# Nanobody variants against S-adenosylmethionine decarboxylase proenzyme

The target, S-adenosylmethionine decarboxylase proenzyme from Rhodobacterales: MTLNTAAPHHHTNGLHLLIDLYNGSHLDDTARIEAAFHAIVEACGATLIRCHTHRFAPHGVTGVALLAESHISAHTWPEQGFAAFDVFMCGNTNPHAAIDVIKTYFESDDITVREVPRGR

The starting nanobody: QVQLQESGGGLVQAGGSLRLSCAASGYSISNFFMGWYRQAPGKEREFVAAITELDIAFYADSVKGRFTISRDNAKNTVYLQMNSLKPEDTAVYYCAALDVESSTGTRYWGQGTQVTVSS

This is the structural model for those sequences.
């Protein structure tokens, strides 16, 4: 029997990246966050259905991008320089391409990524 | 209103180079995400390269290291420099503009330019 290690990862219904960014800039800029969602969609080869952001008082932005391939979300704590992103994608996409987009748009290399395969 | 016109396509031997241009009119590209896509006969349109409003470039794996996207905001033009061309690069190449202020991601397309790479 030749079950090799390549099989487990391509059997999932999708890949969920949990991305924590530290020491970030522009985290209270809703236009920048929306542009970052668009850039992630293009870089990952996904298809945007709709995106929205909401700005909280006194700080922070939450946002989602609804995709044909699932979703992207973000929640920011500008006062701490921290943002949490979810990049969940299925199909013929490359969710790992989101990582460099996030670093560039929010001007930080201080990032932690956890990968969670979803489904079988 | 928004119009994109590609040029620079043609016939080239494998290993050769071409530079595609995409001239935009009816809007300024400085605030848009610009890109190149291609469609070979019998295949779906596929992503090739994109450049954001911050001049960050992304490439499909199949062209990385061989193709370079760039833009000249003063000329309202986006370029695709294609080096080390292969027969599998043969396709109609389309320029695209993405409105990043649109919640649905409105996209505008050019009419395409043919690139043919002979072996």
């Amino acid at each position: 029997m030749t079950l090799n290690t390549a099989a487990p990862h391509h059997h999932t219904n999708g890949l969920h990246l949990l991305i924590d960014l530290y020491n970030g800039s522009h985290l209270d800029d809703t236009a920048r966050i929306e542009a970052a969602f668009h850039a992630i969609v293009e870089a990952c080869g996904a298809t945007l259905i709709r995106c929205h952001t909401h700005r909280f008082a006194p700080h922070g932005v939450t946002g989602v991008a609804l995709l044909a391939e699932s979703h992207i979300s973000a929640h920011t704590w500008p006062e701490q320089g921290f943002a949490a992103f979810d990049v969940f994608m299925c199909g013929n996409t490359n969710p790992h391409a989101a990582i460099d987009v996030i670093k560039t748009y929010f001007e930080s290399d201080d990032i932690t990524v956890r990968e969670v395969p979803r489904g079988r | 209103q928004v119009q994109l016109q590609e040029s620079g396509g043609g016939l080239v031997q494998a290993g050769g180079s071409l530079r595609l241009s995409c001239a935009a009119s009816g809007y300024s590209i400085s605030n848009f995400f610009m890109g190149w896509y291609r469609q070979a006969p019998g295949k779906e349109r596929e992503f090739v390269a994109a450049i954001t409003e911050l001049d960050i470039a992304f490439y499909a794996d199949s062209v990385k290291g061989r193709f370079t996207i760039s833009r000249d905001n003063a000329k309202n033009t986006v370029y695709l420099q294609m080096n080390s061309l292969k027969p599998e690069d043969t396709a109609v190449y389309y320029c695209a503009a993405l409105d990043v202020e649109s919640s649905t991601g409105t996209r505008y397309w050019g009419q395409g330019t043919q690139v043919t790479v002979s072996s």

The site lay mainly on two target helices, one carrying R32, A35, H38, A39, E42 and A43, the other D100, V101, T104 and Y105. Beside them, L48 led into a strand running from I49 to C51. The binder set F33 of CDR1 against the first helix, spread CDR2 across both, and reached target H38, E42 and C51 with CDR3.

All structures and effects came from a prediction model and its scoring of the interface, without experimental confirmation. Numbering is sequential along each chain and follows no antibody scheme. Each candidate was compared with the parent sequence, meaning the best design up to that point.

## CDR2 and CDR1 on the two helices

The mutation I56->L was predicted to be highly beneficial. In CDR2, isoleucine had rested against target T104, whereas leucine reached both V101 and T104, and binder V100 also picked up target A35. Moving the branch one carbon outward probably let the same hydrophobic bulk fit the helix better. This candidate became the parent sequence.

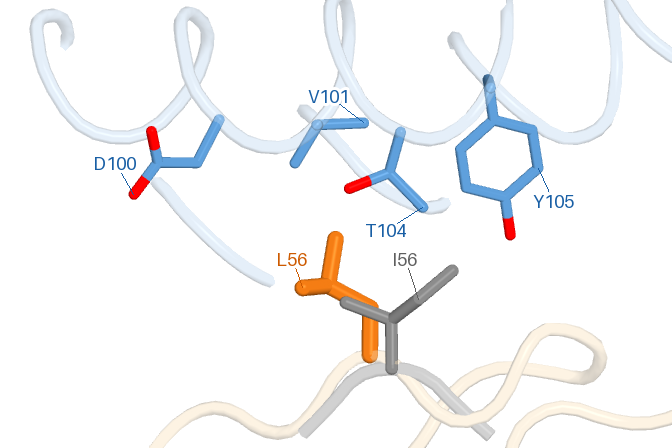
I56->L beside target D100, V101, T104 and Y105, with the old side chain gray, the new one orange and target residues blue. Only one of the repeated predictions is pictured each time, with dashes for its possible hydrogen bonds; the text follows the consensus of the predictions, so the two can differ.

With T52->S, predicted binding was much weaker. Threonine and serine at this CDR2 position both hydrogen-bonded to target Y105, so the contacts did not explain the loss. The threonine methyl may have helped orient the hydroxyl or support the loop.

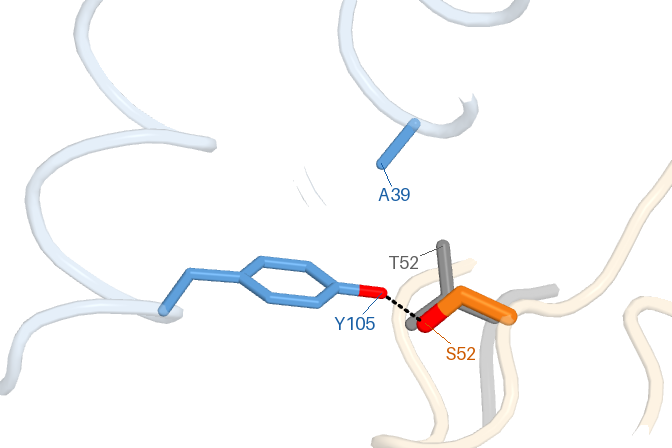
T52->S with target A39 and Y105.

The pair F33->Y + S102->Y was predicted to be severely damaging. In the parent, F33 lay against target H38, A39 and E42, while S102 in CDR3 made a backbone hydrogen bond to H38. The candidate could not be placed reliably on the target. An added hydroxyl at a closely packed position 33 could have been costly, but so could a large ring at 102, and the two were not separated.

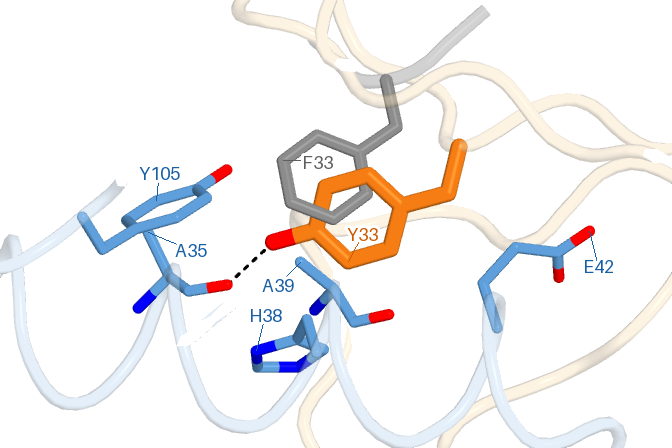
F33->Y among target A35, H38, A39, E42 and Y105.

E53->R was far inferior by the score. The CDR2 glutamate had both leaned on target Y105 and hydrogen-bonded to it, and with arginine no dependable binding arrangement emerged. A carboxylate can accept a bond from a tyrosine hydroxyl, a role that the longer, positively charged arginine would presumably fill poorly.

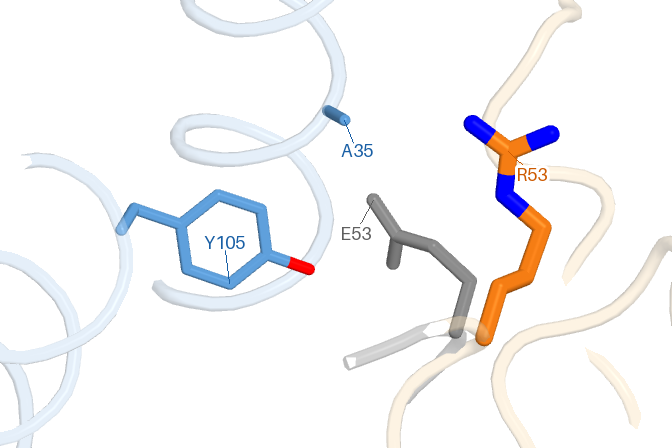
E53->R near target A35 and Y105.

Predicted binding fell sharply with E53->D + R107->Y. Binder E53 had engaged target Y105, and R107 in CDR3 had formed a salt bridge with target E42; the variant's placement was uncertain. Aspartate kept the charge with less reach, while tyrosine gave up the charge needed for the bridge. Either could have been responsible.

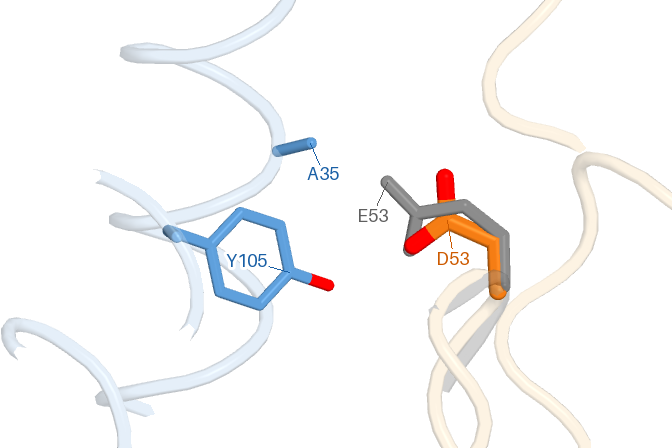
E53->D laid onto the parent's pose, with target A35 and Y105.

## CDR3, the strand and the H38 helix

S102->D was predicted to be neutral, and the parent sequence was retained. Aspartate preserved the backbone hydrogen bond to target H38, as might be expected of a main-chain interaction. Nearby, binder L98 traded its contact with target E42 for one with H38, and binder S103 settled against target C51, with no evident net gain.

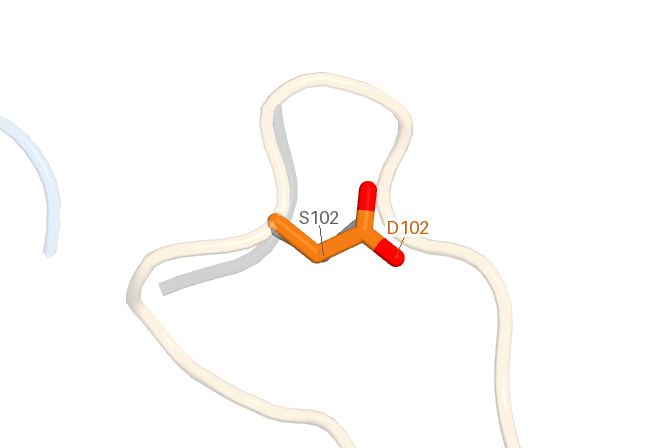
S102->D, with no target residue near enough to be drawn.

The combination S103->D + G105->A was predicted to be deleterious. Binder S103 had hydrogen-bonded to target R50 and paired its backbone with that of C51. Aspartate kept the pairing and lay against both residues, but lost the bond to R50 despite their opposite charges. Alanine met target L48, where glycine had only grazed L48 and H38. Binder V100 also lost its backbone bond to H38, suggesting that the loop accommodated the pair at some cost.

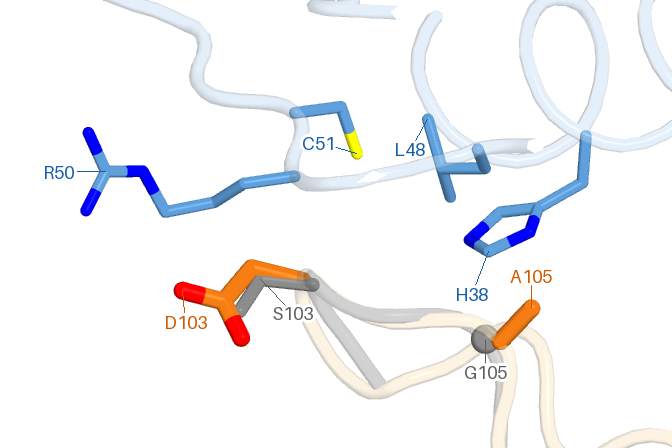
S103->D + G105->A with target H38, L48, R50 and C51.

In CDR1, F33->V made predicted binding much weaker. Phenylalanine had spanned target H38, A39 and E42, but valine reached only E42. Binder L98 also came away from E42 and binder S103 lost its bond to target R50, although binder T52 gained packing against target Y105. Valine was probably too small to cover this stretch of helix.

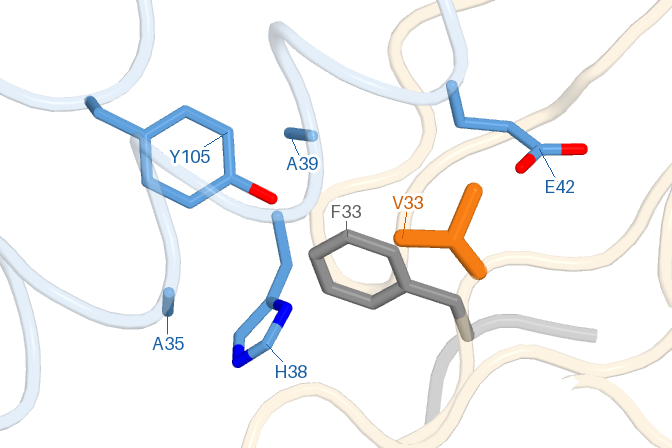
F33->V facing target A35, H38, A39, E42 and Y105.

The binder mutation T104->L was inferior by the score. This CDR3 threonine had only brushed target L48, I49 and R50, whereas leucine made firmer contact with R50. That gain did not account for the result, though a larger hydrophobic group may have been poorly suited to the charged edge of the site.

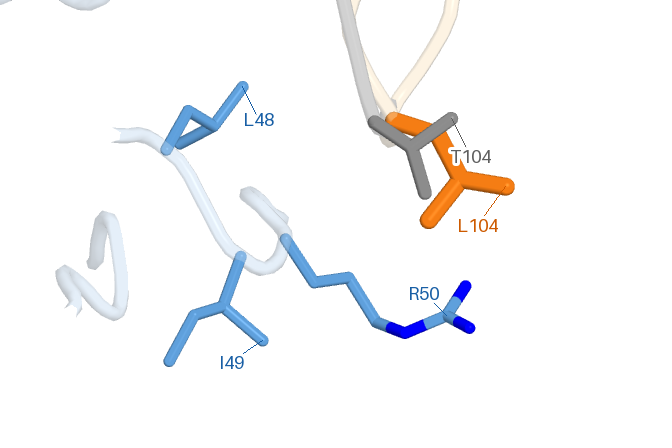
Binder T104->L alongside target L48, I49 and R50.

## Around target A39 and E42

F58->M was predicted to be tolerated, with no clear advantage, and was not carried forward. The CDR2 phenylalanine had bridged the helices through target A43 and V101. Methionine lay instead along A39, E42 and A43, while binder F33 lost its contact with E42. A flexible hydrophobic chain apparently exchanged one patch for another of similar worth.

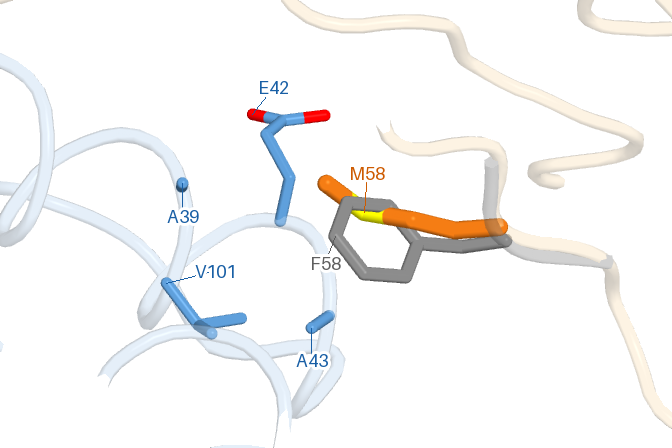
F58->M with target A39, E42, A43 and V101.

F33->H was predicted to be damaging. Histidine stayed against target H38 and A39 and added a hydrogen bond to target Y105, but no longer contacted E42. The new bond seemingly did not repay the lost packing and the cost of taking a polar ring out of water.

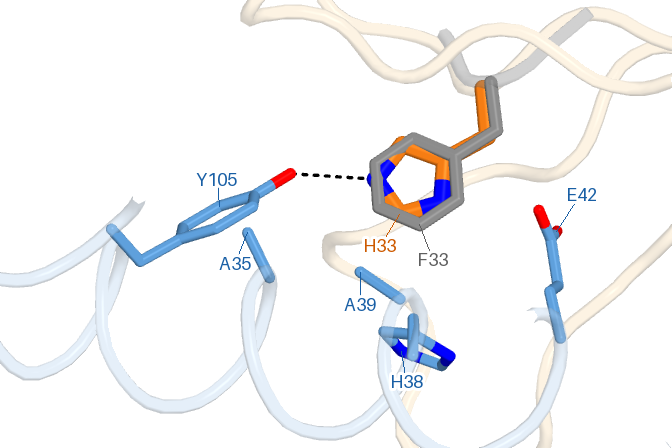
F33->H amid target A35, H38, A39, E42 and Y105.

The candidate carrying E53->R + F58->L scored far below the parent sequence. There, E53 had held target Y105 and F58 had covered target A43 and V101; here, no trustworthy complex was obtained. Because E53->R had done the same alone, the result said little about leucine at 58.

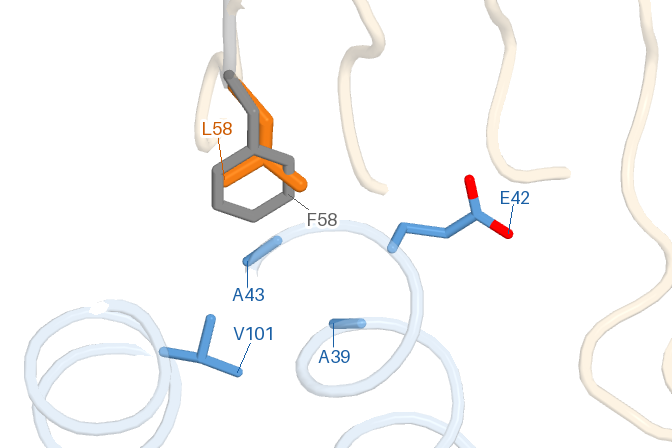
F58->L next to target A39, E42, A43 and V101.

F33->I was predicted to be advantageous and joined L56 in the parent sequence. Isoleucine contacted target H38, A39 and E42 just as phenylalanine had, so a change of partners was not the reason. Taken with valine and histidine, it suggested a preference for a nonpolar side chain long enough to span the patch, with isoleucine perhaps fitting more comfortably than a flat ring.

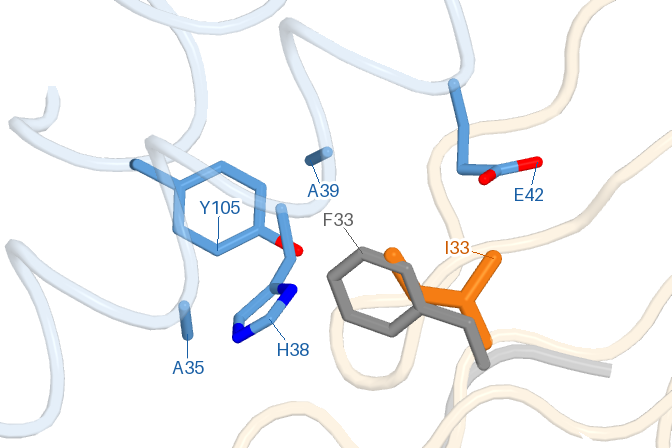
F33->I against target A35, H38, A39, E42 and Y105.

## The tip of CDR3

Predicted binding was stronger with E101->R + S102->I, and both mutations entered the parent sequence. Neither glutamate nor arginine at binder position 101 touched the target consistently, and isoleucine kept the backbone bond that serine had made to target H38. The visible gain was binder S103 packing against target C51, but that had also appeared with the neutral S102->D. Altered charge or loop conformation may have helped, and neither mutation could be credited alone.

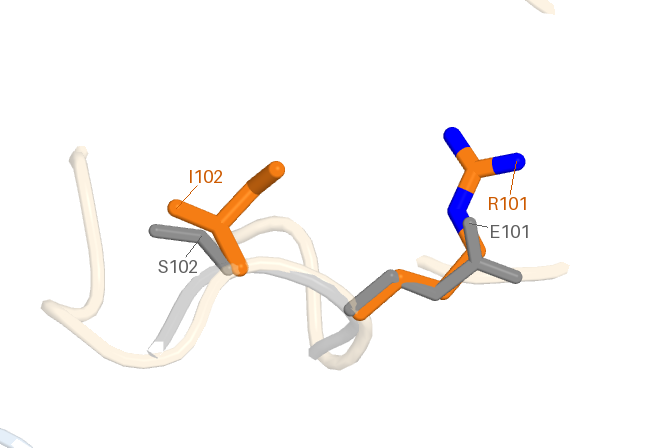
E101->R + S102->I, with no target residue close enough to appear.

## CDR2 around target R32 and the Y105 helix

L56->S was predicted to be strongly deleterious. Leucine had covered target V101 and T104, while serine scarcely reached T104. Binder I33 also lost target E42, and binder T52 lost its hydrogen bond to target Y105. Together with the earlier isoleucine, this implied that position 56 needed hydrophobic bulk of a suitable shape, perhaps to seat the neighboring contacts as well.

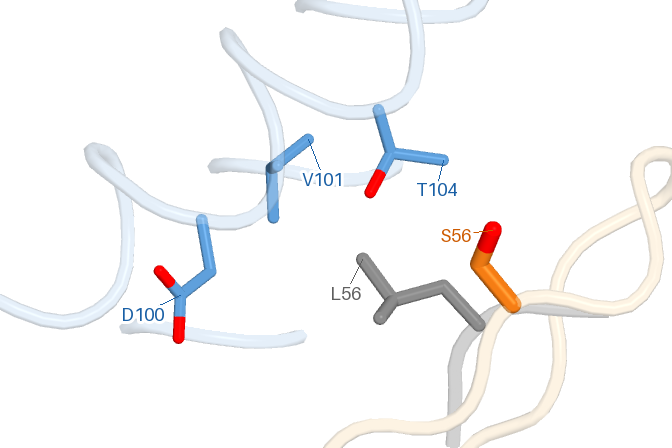
L56->S beside target D100, V101 and T104.

By the score, L54->G + T104->S was markedly inferior. Binder L54 had nestled against target R32 and Y105, where glycine made no lasting contact. Serine at binder 104 skimmed target L48 and I49, much as threonine had, but no longer R50. The nanobody shifted on the target, losing the T52 bond and E53 packing to target Y105, along with the contact of L56 with target V101. These CDR2 losses pointed toward the glycine, although it was not tested alone.

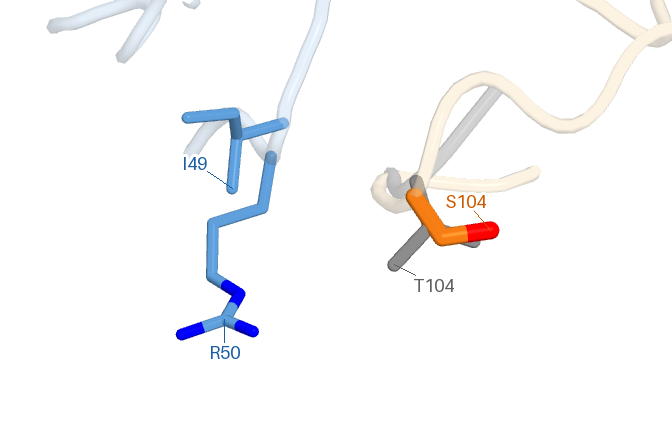
Binder T104->S with target I49 and R50.

L54->D gave much weaker predicted binding. Where leucine had lain against target R32 and Y105, aspartate left the complex without a reliable arrangement. An acid might seem a natural partner for R32, but the arginine's aliphatic stem and the tyrosine ring more likely offered a surface for nonpolar packing, which neither aspartate nor glycine could supply.

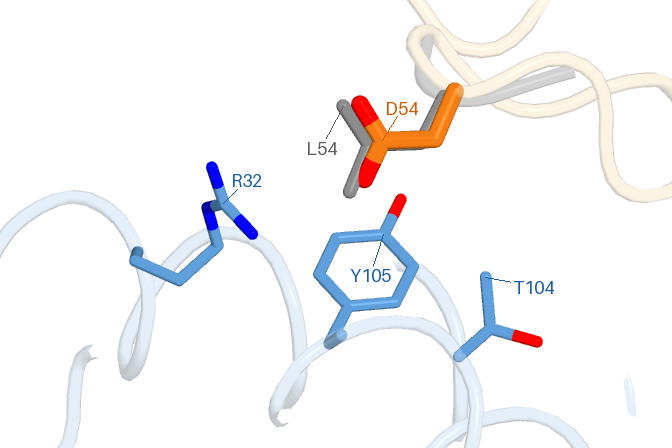
L54->D laid onto the parent's pose, with target R32, T104 and Y105.

## The interface as a whole

The best design carried F33->I + I56->L + E101->R + S102->I. It was far superior to the start by the score, and its interface was predicted with confidence.

Its sequence: QVQLQESGGGLVQAGGSLRLSCAASGYSISNFIMGWYRQAPGKEREFVAAITELDLAFYADSVKGRFTISRDNAKNTVYLQMNSLKPEDTAVYYCAALDVRISTGTRYWGQGTQVTVSS

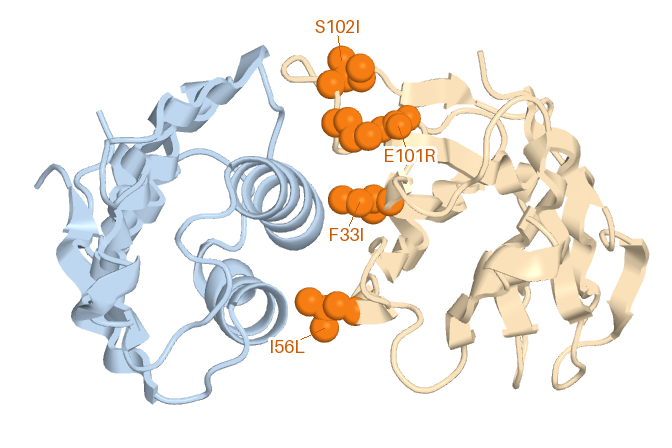
The whole final complex, with the target pale blue, the binder pale orange and side chains that differ from the start as orange spheres.

The predictions favored a binder that covered the two helices with well-fitted hydrophobic side chains: isoleucine at 33 over target H38, A39 and E42, leucine at 54 against target R32 and Y105, and leucine at 56 on target V101 and T104. Position 58 accepted phenylalanine or methionine near target A43.

Around that core, they favored keeping binder T52 and E53, both hydrogen-bonded to target Y105. Target E42 was held by a hydrogen bond from framework Y37 and a salt bridge from binder R107, with binder L98 alongside, though none of these was varied alone. CDR3 worked largely through its backbone, with V100 and I102 bonding to target H38 and S103 to target C51. That left some latitude in the side chains at binder 101 and 102, where arginine and isoleucine together were preferred.

The predictions argued against small or polar residues at binder 33, 54 and 56, trimming T52 to serine, reversing the charge at 53, and placing leucine at 104 or the D103 and A105 pair beside the strand. A new contact or a nearby opposite charge was not enough to strengthen predicted binding, which appeared to depend more on nonpolar fit with the existing hydrogen bonds intact.